# Fitting a minibinder to transcription elongation factor 1 homolog

The site on this eumetazoan transcription elongation factor 1 homolog posed a problem of mixed chemistry. An aspartate-rich helix lay beside loops bearing leucines, so a binder had to cover greasy side chains without stranding carboxylates away from water.

Target sequence: AVSSALQRVSSSGSTMGRRKSKRKPMAKKKLTGDLDTQFTCPFCNHEKSCDVKMERSRNTGIISCTVCLEEFQTPITYLSEPVDVYSDWIDACESANQ

Starting minibinder, 81 residues: PLPEMTLEEFIREVAIAMQSPNRAENVRRSFRAFVERSRDPRIVALAKRIYAETEKKHGGFSSFKAVRDMHRALIQLALNQ

Predicted starting complex, target first:
């Protein structure tokens, strides 16, 4: 599989800066409301630049980057969440690089 | 009596856990709750198989990809019902 080469997205955090700040975890009462709706673009690597639209009447999720304007759409189900659309985009990027 | 936790509710908890910094812990907690609170033993058995296979493939649930793979498999289980 060639997914590791495509997965520069996973390494584009480059060591990550995910851990640094502090955060303070706030309340635990938002257990089910903590799903992200914005994502890091796999092309331009800008954080929180990709927005997902769930067009459930057409069973379609659409994700687009507001910085580099790359866009992707994929079928969704009633169980799909924005992160699933993002994940499909990442997989499609992997497939296109084969 | 414990409130029921359906497969669909478990799937949503896994999606939340996937995006959490404590994803392995949250996945394990949600799975344990689902096994304990589900009223459908057949679905529990299938979910246990998915959980074990995913854990074995990835060496746990610390990575985003591990939790994503389980999430996708659970969605397929739900759609096949």
């Amino acid at each position: 599989a060639v997914s590791s080469a495509l997965q520069r997205v996973s390494s584009s955090g480059s060591t990550m800066g995910r851990r640094k700040s502090k955060r303070k975890p706030m309340a635990k009462k938002k257990l089910t409301g903590d799903l992200d709706t914005q994502f890091t673009c796999p092309f331009c690597n800008h954080e929180k630049s990709c927005d997902v639209k769930m067009e459930r009447s057409r069973n379609t999720g659409i994700i687009s980057c507001t910085v580099c304007l790359e866009e992707f759409q994929t079928p969704i189900t009633y169980l799909s969440e924005p992160v699933d659309v993002y994940s499909d985009w990442i997989d499609a990027c992997e497939s296109a690089n084969q | 009596p414990l409130p029921e936790m359906t497969l669909e509710e478990f799937i949503r908890e896994v999606a939340i856990a996937m995006q959490s910094p404590n994803r392995a812990e949250n996945v394990r907690r949600s799975f344990r709750a689902f096994v304990e609170r589900s009223r459908d033993p057949r679905i529990v058995a299938l979910a246990k198989r998915i959980y074990a296979e995913t854990e074995k493939k990835h060496g746990g649930f610390s990575s985003f990809k591990a939790v994503r793979d389980m999430h996708r498999a659970l969605i397929q289980l739900a759609l096949n019902q």

Binder helix 1 lay mainly against the loops, while helix 4 ran along the acidic helix and reached the target's Thr77 to Leu79. Each variant was made from the best design so far, the reference, and compared with it. All structures and effects came from comparing predicted interfaces, and none was measured.

## Pro41Glu and Arg68His

The variant with Pro41Glu and Arg68His was predicted to roughly preserve affinity and was not kept. Binder position 41 lay outside the interface. His68 still touched target Ser87 but lost arginine's salt bridge to Asp91. Binder Lys65 picked up that carboxylate, perhaps compensating.

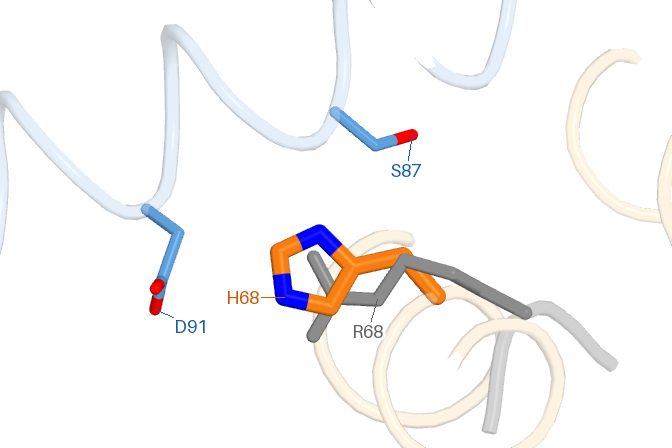
Arg68His near Ser87 and Asp91, with the old side chain gray, the new one orange and target residues blue. Each close-up shows one of several predicted models, with close polar atoms joined by dashes; some don't hold up in repeat predictions, and the text doesn't count them.

## Ile16Met and Ile75Thr

Compared with the reference, the binder carrying Ile16Met and Ile75Thr showed a predicted loss of affinity and could not be placed reliably. Ile16 had rested on target Leu31, Asp34 and Leu35, and Ile75 on target Leu79. Either flexible methionine or small, polar threonine may have covered the leucines less well.

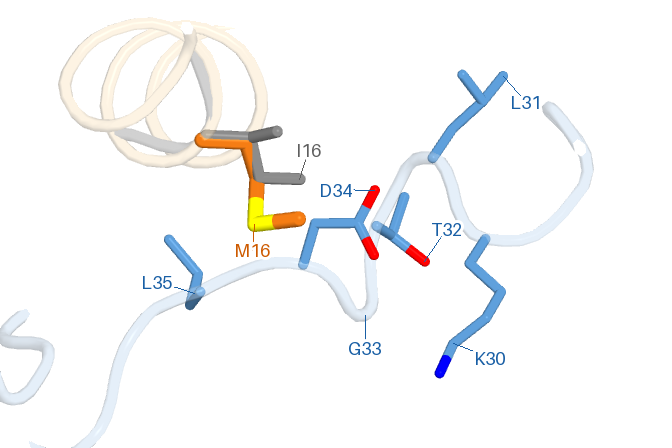
Ile16Met, overlaid on the reference pose, near target residues Lys30 to Leu35.

## Ala15Gly and Met18Phe

Under Ala15Gly and Met18Phe, the modelled interface became weaker and the docking uncertain. Ala15 had grazed target Leu35, and Met18 had lain against target Val83. Glycine could have loosened helix 1, or the rigid ring may have fitted poorly.

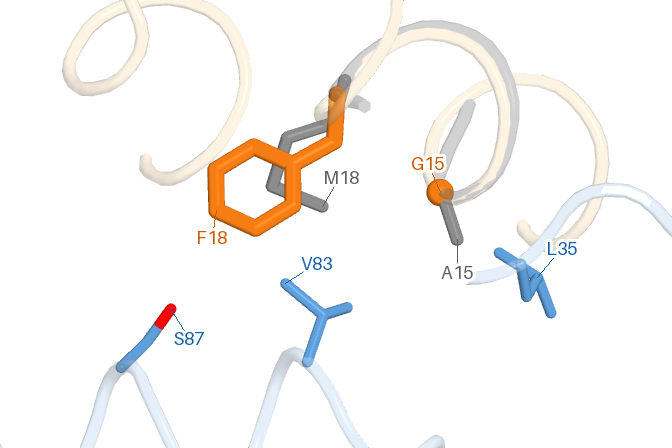
Met18Phe and Ala15Gly, overlaid on the reference pose, near target Leu35, Val83 and Ser87.

## Arg68Met and Arg72Lys

The variant with Arg68Met and Arg72Lys was predicted to enhance affinity greatly and became the reference. In a shifted pose, Met68 gave up the bridge to target Asp91 and packed on Val83 as well as Ser87. Lys72 held Asp91, though not Asp88. A neutral chain plausibly suited the valine better, but neither edit was tested alone.

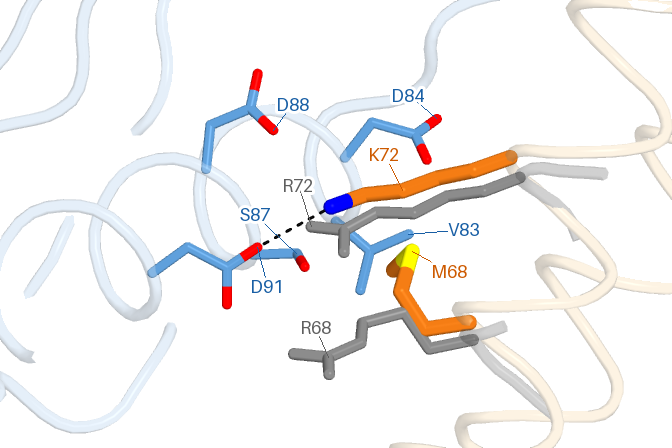
Arg68Met and Arg72Lys beside target Val83, Asp84, Ser87, Asp88 and Asp91.

## Leu46Lys and Met68His

The binder carrying Leu46Lys and Met68His showed a large loss of predicted affinity. The pose moved, and His68 hydrogen-bonded to target Asp84 and Ser87 but left Val83, apparently a poor exchange. Position 46 made no lasting contact, although lysine there might have disturbed the binder's fold.

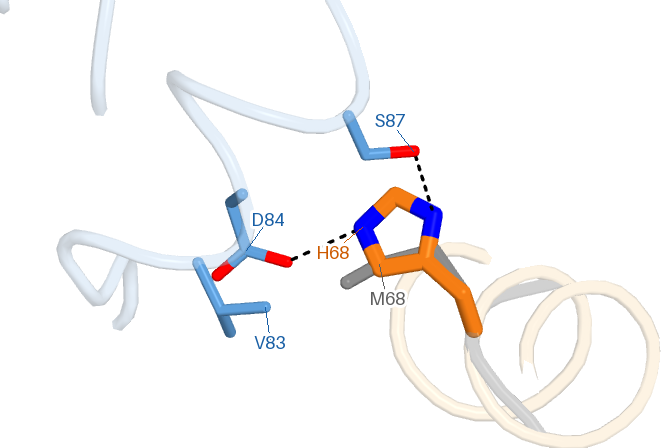
Met68His near target Val83, Asp84 and Ser87, with the old binder overlaid on the new pose.

## Ile11Phe and Met68Tyr

Under Ile11Phe and Met68Tyr, the modelled interface became much weaker, with no dependable binding mode. Ile11 had only brushed target Leu79, while Met68 had covered target Val83 and Ser87. A ring at either position may have been too bulky.

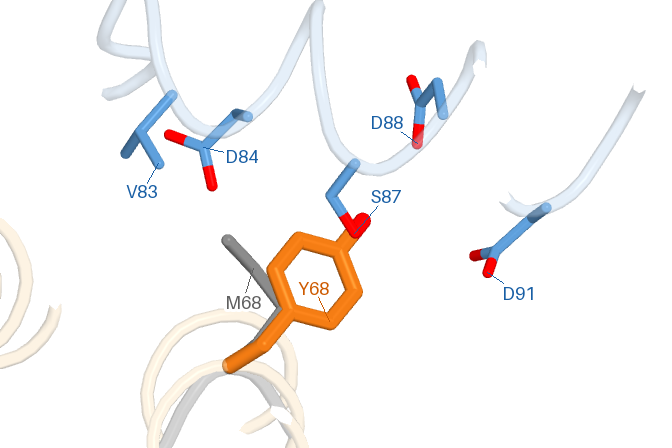
Met68Tyr, overlaid on the reference pose, near target Val83, Asp84 and Ser87.

## Ile11Leu and Met68Phe

The variant with Ile11Leu and Met68Phe was predicted to lower affinity sharply, and its placement was unresolved. With a milder edit at 11 and no hydroxyl at 68, suspicion fell on the ring itself.

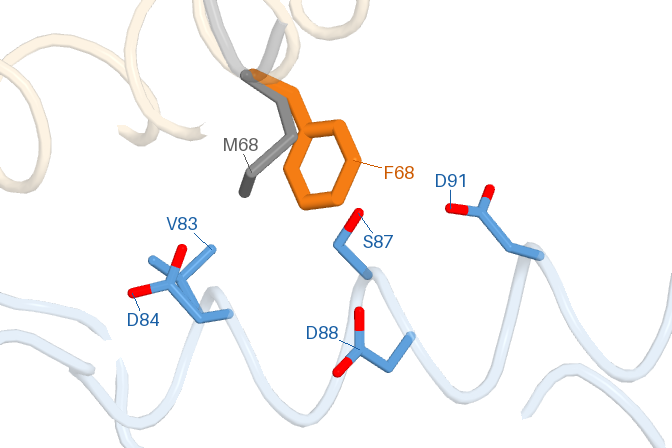
Met68Phe, overlaid on the reference pose, near target Val83, Ser87 and Asp88.

## Glu8Gln and Met68Phe

The binder carrying Glu8Gln and Met68Phe showed a steep computed loss of affinity and no trustworthy pose. Glu8 had hydrogen-bonded to target Tyr78 and leaned on target Leu79, which glutamine could in principle also do. Phe68 was again the likelier cause.

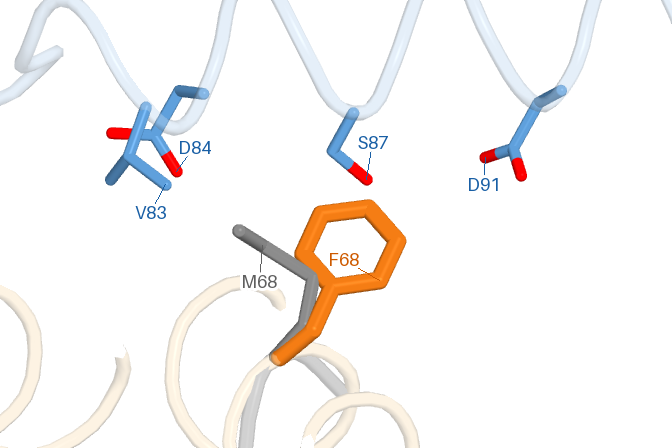
Met68Phe, overlaid on the reference pose, near target Val83, Asp84, Ser87 and Asp91.

## Glu8Ala and His71Val

Under Glu8Ala and His71Val, the predicted interface became much weaker. The binder shifted, and its hydrogen bonds from Glu8 to target Tyr78 and from His71 to target Asp84 were gone. Ala8 merely grazed target Leu31, and Val71 found no partner. Valine had nothing to offer a carboxylate, which may have been costly.

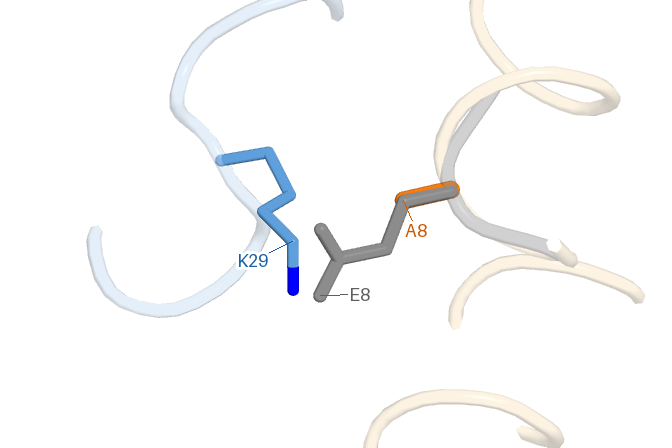
Glu8Ala with target Lys29, the old binder overlaid on the new pose.

## Arg12Asn and Ala15Gly

The variant with Arg12Asn and Ala15Gly was predicted to lower affinity greatly. Arg12 had packed on target Thr32 and paired with Glu81, whereas the short, neutral asparagine met target Leu31 in an altered pose. Gly15 lost alanine's light contacts. The missing salt bridge and a floppier helix were both plausible causes.

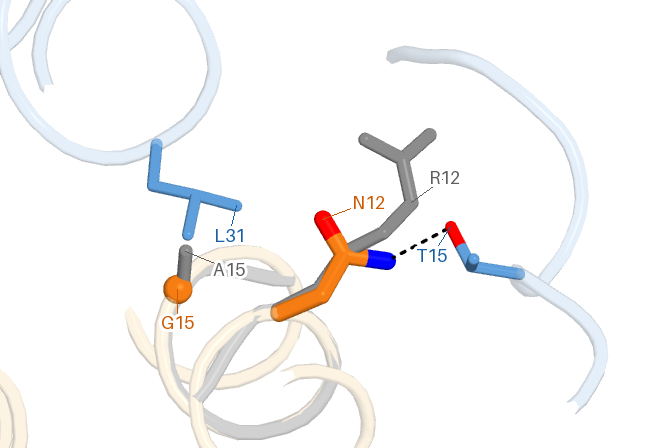
Arg12Asn and Ala15Gly with target Thr15 and Leu31, the old binder overlaid on the new pose.

## Ser30Leu and Met68Arg

The binder carrying Ser30Leu and Met68Arg showed a loss of predicted affinity. Position 30 stayed off the interface. As the pose shifted, Arg68 regained target Asp91 but left Val83, suggesting that methionine had contributed to the earlier gain.

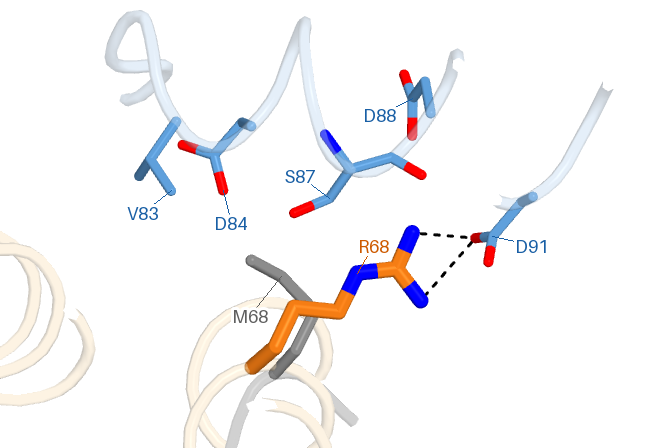
Met68Arg beside target Val83, Ser87 and Asp91.

## Lys72Ala and Leu79Tyr

Under Lys72Ala and Leu79Tyr, the modelled interface became far weaker and could not be defined with confidence. Alanine could not replace lysine's bridge to target Asp91. Binder Leu79 had sat against target Thr77, where tyrosine may have crowded the loop.

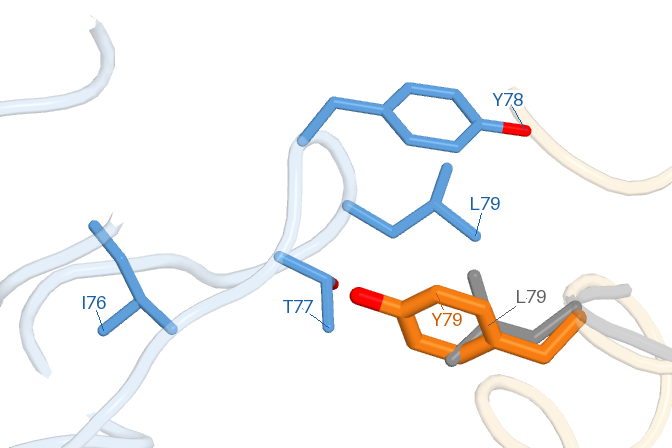
Leu79Tyr, overlaid on the reference pose, near target Ile76, Thr77, Tyr78 and Leu79.

## Met68Lys and Gln76Glu

The variant with Met68Lys and Gln76Glu was predicted to lower affinity severely and had no settled docking. Lysine put a charge where methionine had covered target Val83. Gln76 had made no regular contact, but glutamate there might have been repelled by the acidic site.

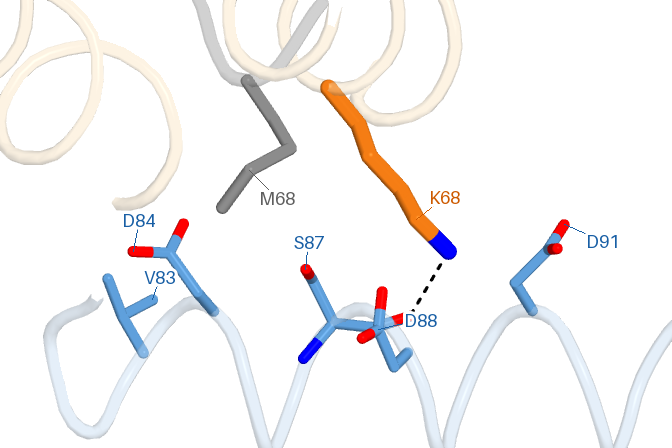
Met68Lys near target Val83, Asp84, Ser87 and Asp91.

## Met70Phe and His71Arg

The binder carrying Met70Phe and His71Arg showed a large gain in predicted affinity and became the reference. Where histidine had hydrogen-bonded to target Asp84, the longer arginine packed against it, formed a salt bridge and also hydrogen-bonded to the backbone of target Leu79.

The pose adjusted, bringing binder Gln19 to the target's Asp34 backbone and Leu35, and Met68 to Asp84. Arg71 seemed the likelier source of the gain, though Phe70, outside the interface, could have helped indirectly.

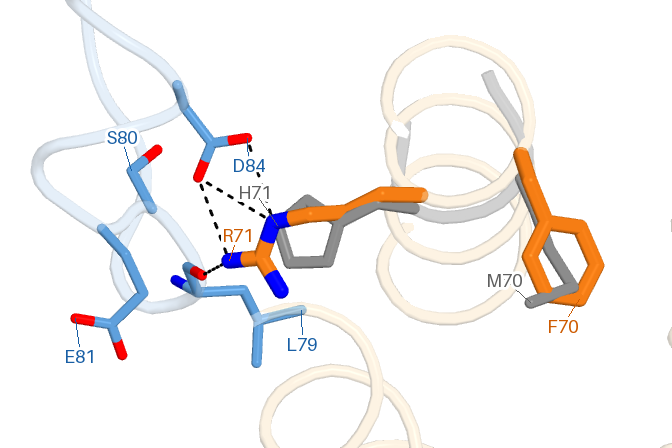
His71Arg and Met70Phe with target Leu79, Ser80, Glu81 and Asp84.

## Glu8Thr and Met68Ala

Under Glu8Thr and Met68Ala, the modelled interface became neither clearly stronger nor weaker, so the reference stood. Thr8 kept target Leu79 but lost Tyr78, and Ala68 only skimmed target Ser87. Binder Met18 and Gln19 moved onto target Val83, perhaps standing in for Met68, while Gln19 left Asp34 and Leu35.

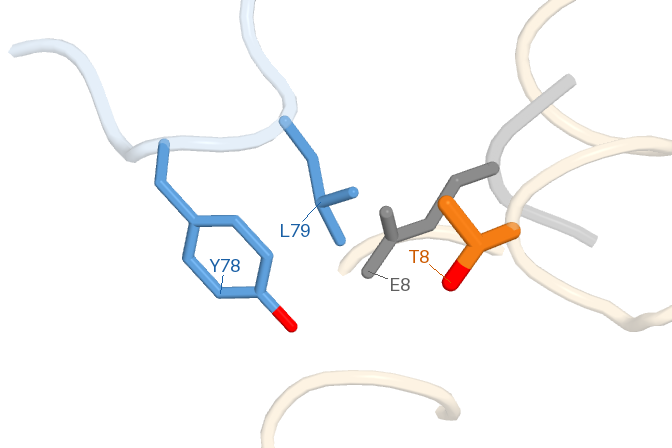
Glu8Thr beside target Tyr78 and Leu79.

## Glu13Val and Lys72Gly

The variant with Glu13Val and Lys72Gly was predicted to leave affinity about unchanged and was not kept. Glycine forfeited the bridges Lys72 had been making to target Asp88 and Asp91, while Val13 and Ala15 settled more closely on target Leu31 and Leu35, respectively. Either those bridges were worth little or the new packing offset them.

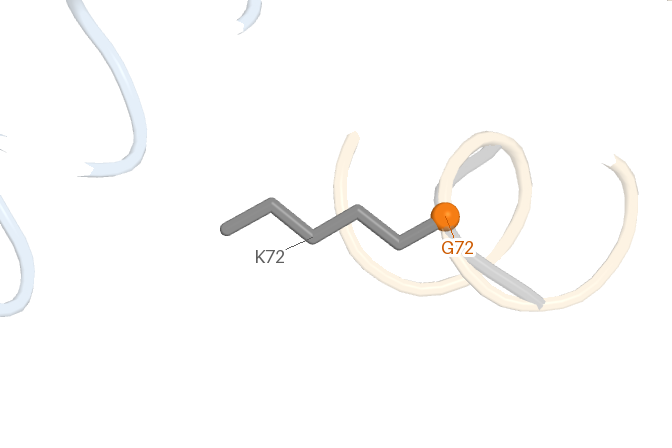
Lys72Gly, with the old binder overlaid on the new pose and no target residue near enough to draw.

## Met68Lys and Leu79Phe

The binder carrying Met68Lys and Leu79Phe showed a large loss of predicted affinity. Lys68 reached target Asp91 but abandoned Val83 and Asp84, and binder Phe64 lost target Tyr86. Phe79 retained leucine's contacts with target Thr77 and Tyr78. Met18 and Gln19 again moved onto Val83, so the charge at 68 or the ring at 79 presumably carried its own cost.

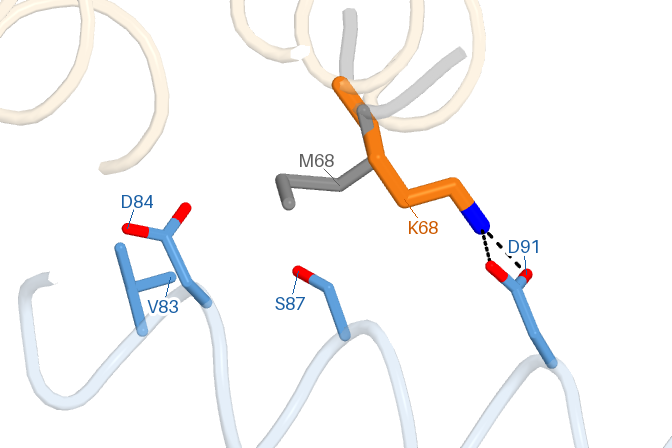
Met68Lys beside target Val83, Asp84, Ser87 and Asp91.

## Ala15Phe and Leu79Trp

Under Ala15Phe and Leu79Trp, the predicted interface became much weaker, and no convincing complex emerged. Alanine beside target Leu35 and leucine against target Thr77 and Tyr78 both gave way to large rings, probably overfilling at least one space.

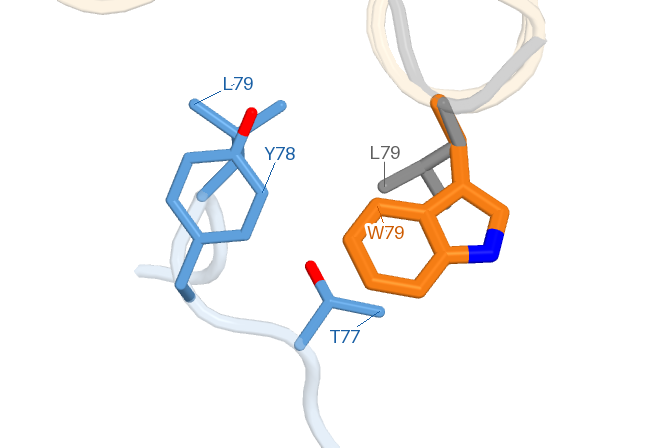
Leu79Trp, overlaid on the reference pose, near target Thr77, Tyr78 and Leu79.

## Glu13Tyr and Lys72Arg

The variant with Glu13Tyr and Lys72Arg was predicted to lower affinity. In a shifted pose, Tyr13 only brushed target Lys30 and Leu31. Arg72 kept the bridges to target Asp88 and Asp91 and added a hydrogen bond to Ser87, so the contacts did not explain the loss.

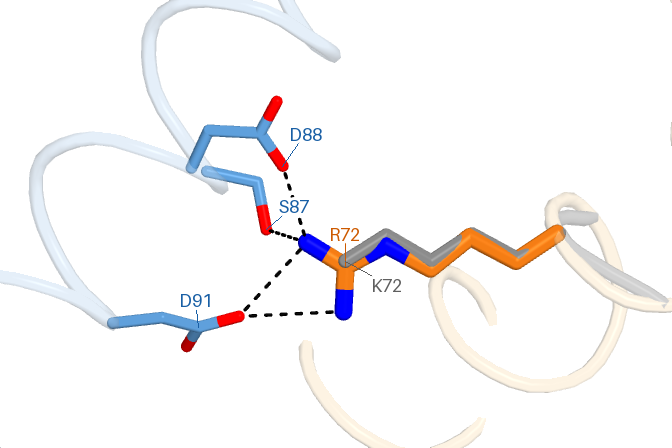
Lys72Arg near target Ser87, Asp88 and Asp91, with the old binder overlaid on the new pose.

## The resulting design

The best design carried Arg68Met, Met70Phe, His71Arg and Arg72Lys. Its interface was confidently modelled and predicted to be far stronger than that of the start.

Final sequence: PLPEMTLEEFIREVAIAMQSPNRAENVRRSFRAFVERSRDPRIVALAKRIYAETEKKHGGFSSFKAVMDFRKALIQLALNQ

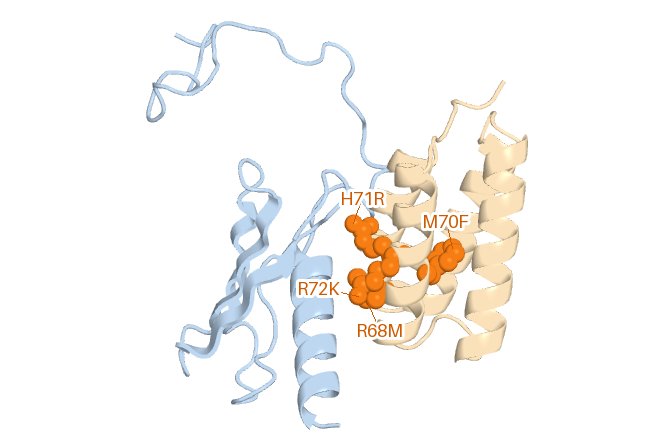
The final complex, with the target pale blue, the binder pale orange and side chains changed from the start as orange spheres.

## What this target wants from a binder

On helix 4, the predictions favored arginine at 71, linking target Asp84 to the loop backbone, and a neutral, nonaromatic side chain at 68, over target Val83 and Ser87. Methionine or alanine served there. Lysine at 72 complemented target Asp88 and Asp91, but appeared dispensable.

Around this core, the favored design kept Phe64 on the target helix, aliphatic Ile16, Ile75 and Leu79 on the loops, Arg12 opposite target Glu81, and Gln19 hydrogen-bonded to loop backbone.

The predictions argued against rings or positive charge in place of Met68, aromatics at 79, and glycine or phenylalanine at 15, although every edit was tested with a partner. Even on this acidic surface, a salt bridge from position 68 appeared to be no substitute for a neutral fit.